# Sequence changes in an antibody Fv directed at dihydrofolate reductase

The starting design was an antibody Fv that sat across helices, strands and loops of dihydrofolate reductase from a Betaproteobacteria bacterium. All structures were predicted, and the binding outcomes were computed from their interfaces rather than measured.

Target: MTAASVVLVAALARNRVIGLNNDMPWHLPEDLRHFRQITSGHKVVMGRKTFEAILQALGKPLPQRENVVLTRAEGFHHPGCSVVHSLSQALQPSSSHPGPVLVIGGGEIYAQCLPLADALWLTEIDAEFTGDAWFPAFDPAQWQETSRQAHRSASNDLPYAFVEYRRKAGGAS

Starting design: VH: QVQLQESGPGLVAPSQSLSITCTVSGFSLTSYGVNWVRQPPGKGLEWLGMIESDGDKYYNSALKSRLSISKDNSKSQVFLKMNSLHTDDTARYYCARDAFTYLDYWGQGTTVTVSS VL: DIVLTQSPASLSASVGETVTITCRASGNVGIELAWYQQKQGKSPQLLVYYASKLADGVPSRFSGSGSGTQYSLKINSLQPDDFGSYYCQHGPSSLTFGGGTKLEIK

The two are predicted to dock like this:
């Protein structure tokens, strides 16, 4: 088994909602801390809308990560990120940030990268939410759950789990 | 189930404008972009342009001065307008769902004939 | 812009044969190469994306391969339903199509 080279990182509701009006419809500070912990030191790949949302929320790119924005927009530039216009370049391993390339959204970027992903690092929130953005459906016949850590939020008792999936062996490369 | 359907005028005179509507179902225009592609009779496929989920637009550079793409998310409709028609614009016009590097679902197409 | 050159422009083959259609890119396109099938009188349908991945519902007798500037679509054991036109395509910056290959029954 080769090490995972492309990983999708997402928090999603039971009905696969990941967002509403460019924001998360839940309050889950435990997941924000988890996200920082598992993504720090990695190359992270995102769409332009997700990058702009991070800039609005933090005033800066994600610290301690190589920020890569995949976009069709040829004129988009920001000093805090690398901008690429091809999926091959976006998912290329980083020499300065070893380990898997982490895809952090949004929904279109997840959908584009899912066929190429080796693993999924998900926060599965055991509740349904109304939303306008979704994580792509993935075939359970192709994905094996390798870890599950169930929790309840200290702030609002929301049930959730940190879950890892790996793509099942049997696909030729 | 994802579907796209084009509706257009059929016959149009030269120098006039073409307007085609793509009506989509089974997905939201806030989640996926839509591309326009045409095919002249007996010939290959030519990309015209696209509108992204966020409303950003991109056009074939050779046709850009004559094209306008817009959408109405609430009606699930995408619109193509092409000005200053020539007989060379006679083609079957398709809309297709964007998957960034490729087009995963296509409409049936609508034929537009430009003839005096 | 990338230019895609398909060959052959047309091809005659019998049911049961194996055929290969090629697509040459004017520059490196990586995995960003797709193949479409268009049966006569119908709209195109996606066959292959990311150079080698089969679209849902596409029979395994179809396969895509290649990298860099040279790509191929192989159809093993041709069936009557496989006759029609085939197009390669590159994106996302500006979607470009190859000129097409017409596959006809011999």
């Amino acid at each position: 088994m080769t090490a995972a080279s492309v990983v999708l990182v997402a928090a999603l509701a039971r009905n696969r909602v990941i967002g509403l009006n460019n924001d998360m419809p839940w309050h889950l500070p435990e997941d924000l801390r988890h996200f920082r912990q598992i993504t720090s030191g990695h190359k992270v790949v995102m769409g332009r809308k997700t990058f702009e949302a991070i800039l609005q929320a933090l005033g800066k790119p994600l610290p301690q990560r190589e920020n890569v924005v995949l976009t069709r927009a040829e004129g988009f530039h920001h000093p805090g990120c690398s901008v690429v216009h091809s999926l091959s370049q976006a998912l290329q391993p980083s020499s300065s940030h070893p380990g898997p390339v982490l895809v952090i959204g949004g929904g279109e970027i997840y959908a584009q990268c899912l066929p190429l992903a080796d693993a999924l690092w998900l926060t599965e929130i055991d509740a349904e939410f109304t939303g306008d953005a979704w994580f792509p459906a993935f075939d359970p016949a192709q994905w094996q759950e390798t870890s599950r850590q169930a929790h309840r939020s200290a702030s609002n008792d929301l049930p959730y789990a940190f879950v890892e999936y790996r793509r099942k062996a049997g696909g030729a490369s | 189930q994802v579907q796209l359907q084009e509706s257009g005028p059929g016959l149009v005179a030269p120098s006039q404008s073409l307007s085609i509507t793509c009506t989509v179902s089974g997905f939201s225009l806030t989640s996926y972009g839509v591309n326009w592609v045409r095919q002249p009779p007996g010939k290959g496929l030519e990309w015209l342009g696209m509108i992204e989920s966020d409303g950003d637009k991109y056009y074939n550079s050779a046709l850009k001065s004559r094209l306008s793409i817009s959408k109405d998310n609430s009606k699930s409709q995408v619109f193509l307008k092409m000005n200053s028609l020539h007989t060379d614009d006679t083609a079957r016009y398709y809309c297709a769902r964007d998957a960034f590097t490729y087009l995963d679902y296509w409409g049936q197409g609508t034929t537009v004939t430009v003839s005096s | 812009d990338i230019v895609l050159t398909q060959s052959p422009a047309s091809l005659s083959a019998s049911v049961g044969e194996t055929v290969t259609i090629t697509c040459r890119a004017s520059g490196n396109v990586g995995i960003e190469l797709a193949w479409y099938q268009q049966k006569q009188g119908k709209s195109p349908q996606l066959l292959v994306y990311y150079a080698s991945k089969l679209a849902d519902g596409v029979p395994s007798r179809f396969s895509g391969s290649g990298s860099g500037t040279q790509y191929s679509l192989k159809i093993n054991s041709l069936q009557p339903d496989d006759f029609g036109s085939y197009y390669c395509q590159h994106g996302p910056s500006s979607l470009t199509f190859g000129g097409g290959t017409k596959l006809e029954i011999k």

Numbering was sequential along each chain. Heavy-chain E52 and D98 formed salt bridges with target R72, against which heavy-chain M50, Y58 and F100 also packed. Heavy-chain D54 and D56 paired with target R48. The light chain covered target S86 to S88, P115 and L116. Each candidate was made from the best design so far, termed the template.

(1) The changes were heavy-chain Y to F at position 32 and S to T at 53, with light-chain I to V at 31 and Y to L at 49. Their predicted effect on binding was a large reduction. Heavy-chain 53 lost its hydrogen bond to target E108, and the shorter light-chain V31 lost packing against target L116 and a backbone hydrogen bond to S88. These losses probably outweighed new contacts with target A111 and D132.

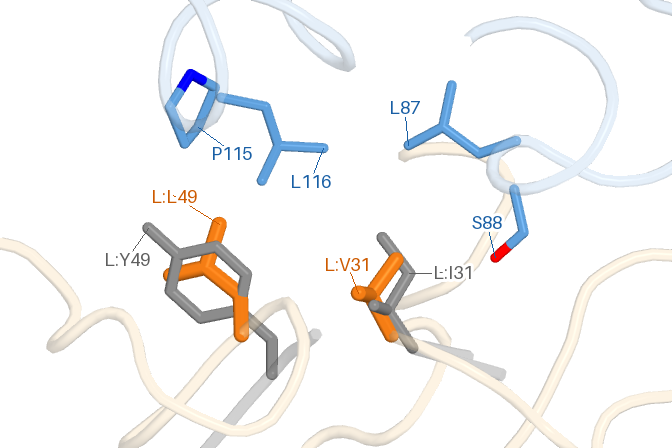
Light-chain I to V at 31 and Y to L at 49 are shown near target S88, P115 and L116, with old side chains gray, new ones orange and target residues blue. In every panel, a dashed line is a polar contact in that particular model; only those that persist from model to model count as bonds in the text.

(2) Following heavy-chain Y to N at position 32 and A to L at 99, with light-chain E to D at 32 and S to A at 93, predicted affinity was higher. Light-chain E32 had lain against target S86 and L87, bonding to the L87 backbone, whereas D32 hydrogen-bonded to target S88. The other three positions only grazed the target. The shorter acid may have fitted better, although no change was isolated. This candidate became the template.

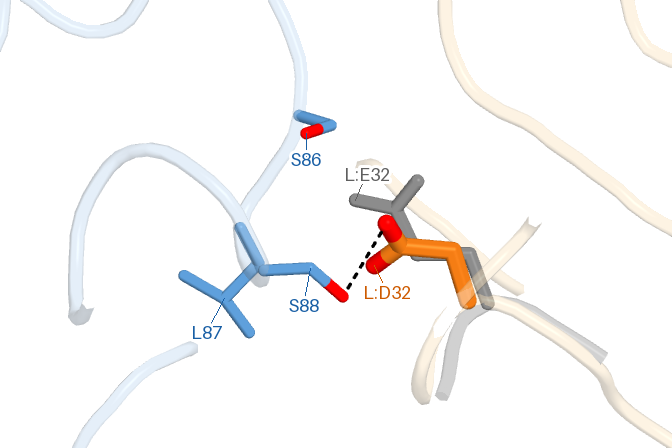
Light-chain E to D at 32 is shown beside target S86, L87 and S88.

(3) Heavy-chain M to W at position 50, Y to W at 58 and F to N at 100, with light-chain Y to W at 49, greatly weakened predicted binding. No reliable pose emerged. All three heavy-chain residues had surrounded target R72, so tryptophans may have crowded it, while asparagine lacked the ring that had also contacted target L70, T71 and Q112.

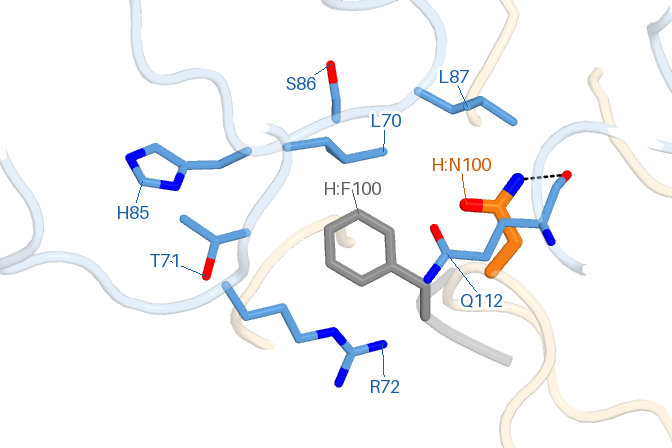
Heavy-chain F to N at 100 is shown among target L70, T71, R72 and Q112.

(4) Heavy-chain L to T at position 99 with light-chain P to S at 92 was about neutral for predicted binding, and the template was kept. Heavy-chain 99 only brushed target Q112 either way. Light-chain 92 loosened its contact with target R72 while heavy-chain F100 gained one with target H85, possibly an even trade.

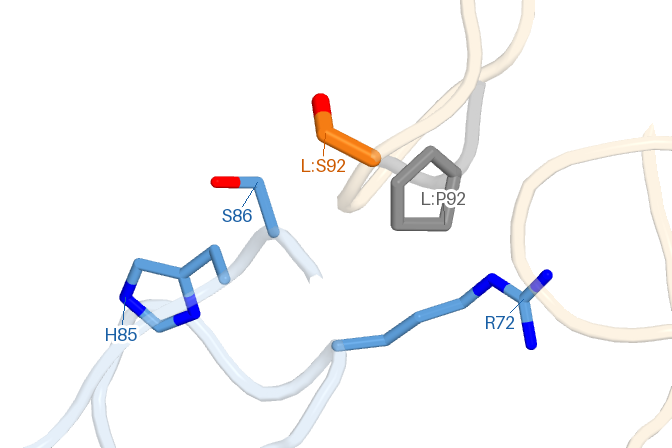
Light-chain P to S at 92 is shown with target R72, H85 and S86.

(5) Modelling suggested that light-chain D to E at position 32 with P to Q at 92 hindered recognition of the target. The glutamate regained its contacts with target S86 and L87 but gave up the hydrogen bond to S88. The glutamine lay against target S86 and bonded through its backbone to R72. The result was consistent with a preference for aspartate, though the glutamine could also have contributed.

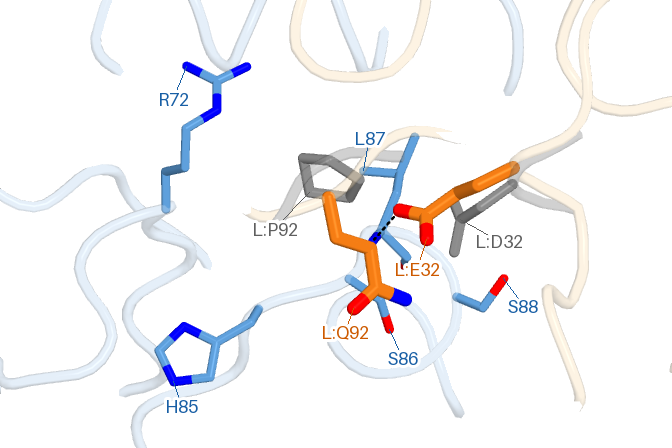
Light-chain D to E at 32 and P to Q at 92 are shown with target R72 and H85 to S88.

(6) If tested, heavy-chain Y to F at position 58 and L to I at 99, with light-chain I to P at 31 and Y to I at 49, would be expected to fall far behind the template. Heavy-chain F58 kept its packing against target R72 and A73. However, proline, which lacks a backbone NH, lost the hydrogen bond to target S88 and the contacts with L87 and L116. Light-chain 49 and Y50 both stopped covering target P115, suggesting a poorer fit across this hydrophobic patch.

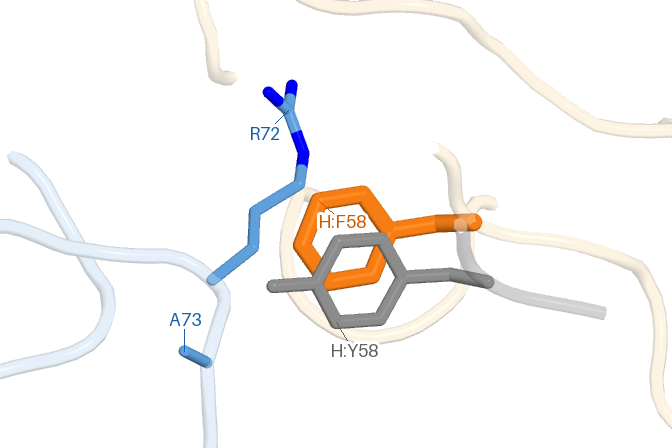
Heavy-chain Y to F at 58 is shown beside target R72 and A73.

(7) The predicted effect of heavy-chain S to T at position 31 and T to K at 101, with light-chain Y to D at 49 and Y to K at 50, was a sharp reduction in binding. The Fv could not be placed with confidence. The two tyrosines had together covered target L87, P115 and L116, a nonpolar surface probably ill suited to charged replacements.

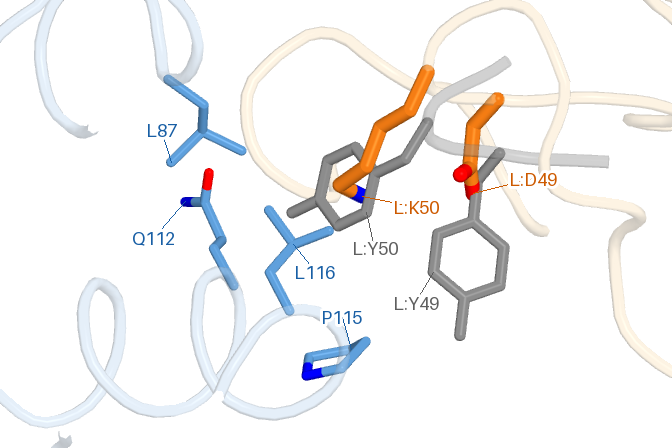
Light-chain Y to D at 49 and Y to K at 50 are shown near target L87, Q112, P115 and L116.

(8) After heavy-chain N to K at position 32, D to S at 56 and T to W at 101, with light-chain Y to W at 50, computed affinity was much lower. The pose was uncertain. Serine could not have kept the salt bridge to target R48, and the tryptophans may have been too bulky near target L87.

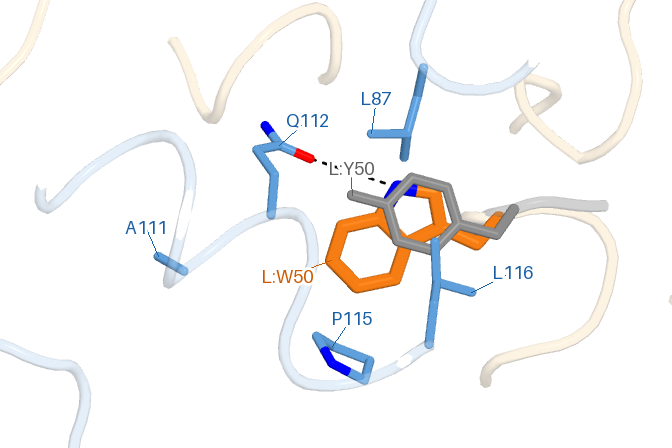
Light-chain Y to W at 50 is shown with target L87, Q112, P115 and L116.

(9) Light-chain I to Y at position 31 and D to R at 32 severely weakened modelled binding, leaving no dependable pose. In the template, both positions had hydrogen-bonded to target S88, and the isoleucine had rested against target L87 and L116. Added bulk, charge reversal or both plausibly disrupted this arrangement.

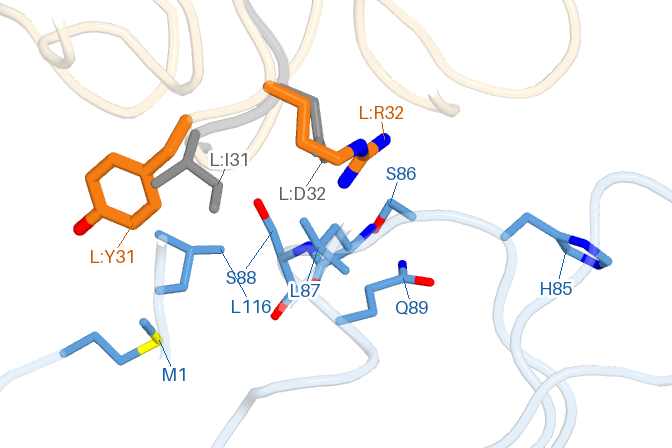
Light-chain I to Y at 31 and D to R at 32 are overlaid on the template pose near target L87, S88 and L116.

(10) Heavy-chain E to T at position 52, D to E at 98 and T to D at 101, with light-chain Y to F at 50, were highly unfavorable for predicted binding. The new contacts could not be established. Both acids paired with target R72 had been altered, and phenylalanine lacked the hydroxyl that likely bonded to the target Q112 backbone. Either could have mattered.

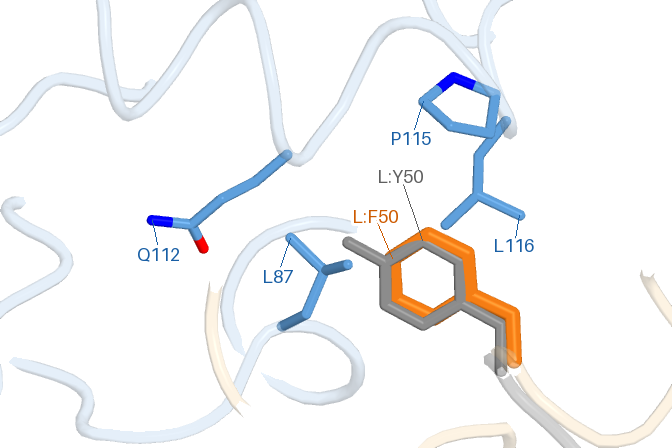
Light-chain Y to F at 50 is shown beside target L87, Q112, P115 and L116.

(11) Modelling indicated that heavy-chain T to S at position 101 with light-chain P to S at 92 enhanced recognition. Neither serine made substantial contact, but heavy-chain F100 gained packing against target H85, light-chain A93 met target R72, and the light-chain V29 backbone bonded to target S88. The serines may have let neighboring residues settle closer. The same light-chain change had been part of neutral candidate 4, so the benefit could not be assigned to it alone. This candidate became the template.

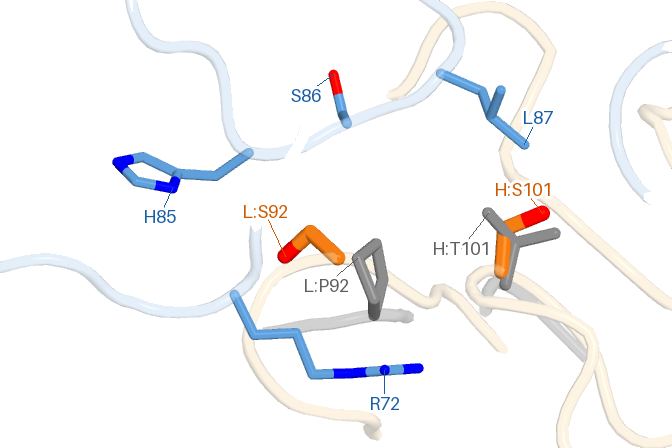
Heavy-chain T to S at 101 and light-chain P to S at 92 are shown with target R72 and H85 to L87.

(12) A candidate with heavy-chain S to I at position 53, D to N at 54 and F to Y at 100, plus light-chain G to V at 30, was expected to trail the template by far if tested. No pose was well supported. The changes removed the hydroxyl bonded to target E108 and a charge paired with target R48, and added a hydroxyl to a closely packed ring. Any of these might have been costly.

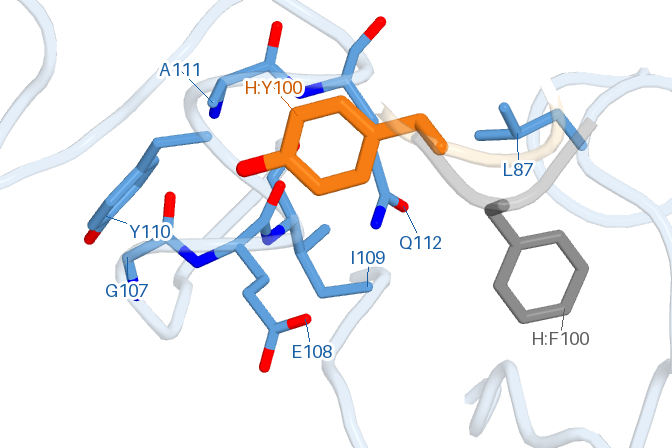
Heavy-chain F to Y at 100 is overlaid on the template pose near target L87 and G107 to Q112.

(13) The computed effect of heavy-chain D to Y at position 56 with light-chain K to V at 53 was a reduction in binding. The tyrosine left only a glancing contact in place of the salt bridge to target R48. The valine lost the lysine's packing against target P115 and its hydrogen bond to that residue's backbone. Both losses plausibly contributed.

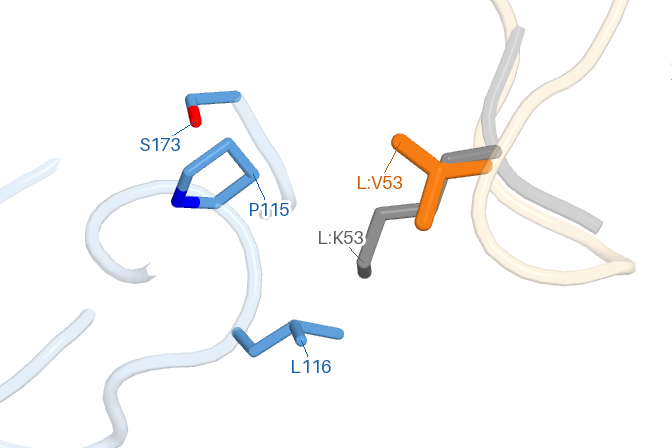
Light-chain K to V at 53 is shown with target P115, L116 and S173.

(14) Following heavy-chain G to A at position 33 and F to M at 100, with light-chain D to Q at 32 and A to P at 93, predicted affinity was far lower. The binding mode was unresolved. Methionine removed the ring beside target R72, glutamine may have disturbed the bonds to target S88, and proline may have prevented the backbone pairing with target H85.

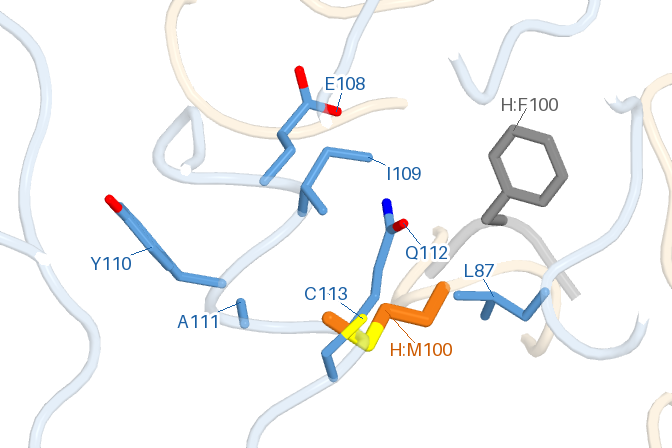
Heavy-chain F to M at 100 is overlaid on the template pose near target L87 and E108 to C113.

Candidate 11 was the best overall, with a confidently modelled interface and far better predicted binding than the start. It carried heavy-chain N32, L99 and S101 and light-chain D32, S92 and A93.

Final design: VH: QVQLQESGPGLVAPSQSLSITCTVSGFSLTSNGVNWVRQPPGKGLEWLGMIESDGDKYYNSALKSRLSISKDNSKSQVFLKMNSLHTDDTARYYCARDLFSYLDYWGQGTTVTVSS VL: DIVLTQSPASLSASVGETVTITCRASGNVGIDLAWYQQKQGKSPQLLVYYASKLADGVPSRFSGSGSGTQYSLKINSLQPDDFGSYYCQHGSASLTFGGGTKLEIK

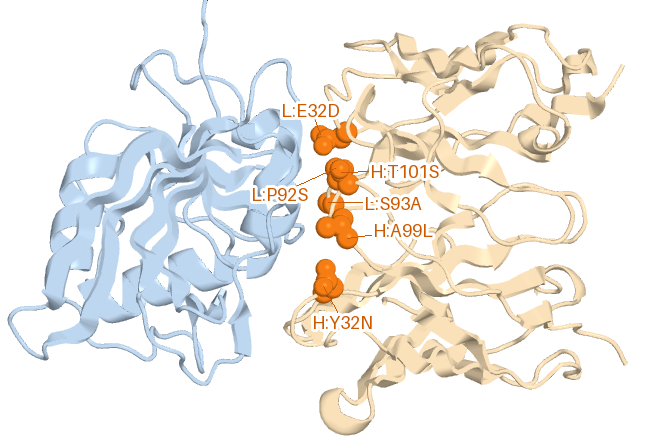
The whole final complex is shown with the target pale blue, the binder pale orange and side chains differing from the start as orange spheres.

Although changes were always tried in groups, the predictions favored acids at heavy-chain 52 and 98 for target R72 and at 54 and 56 for target R48. They also favored heavy-chain M50, Y58 and F100 around target R72, and heavy-chain S53 facing target E108. On the light chain, they favored I31, Y49, Y50 and K53 over the target's L87, P115 and L116 patch, with a short acid at 32 for target S88. Small residues suited heavy-chain 101 and light-chain 92 and 93. The predictions disfavored combinations that removed salt bridges, replaced heavy-chain F100 or light-chain I31, Y49 or Y50, or put bulk or charge at heavy-chain 101.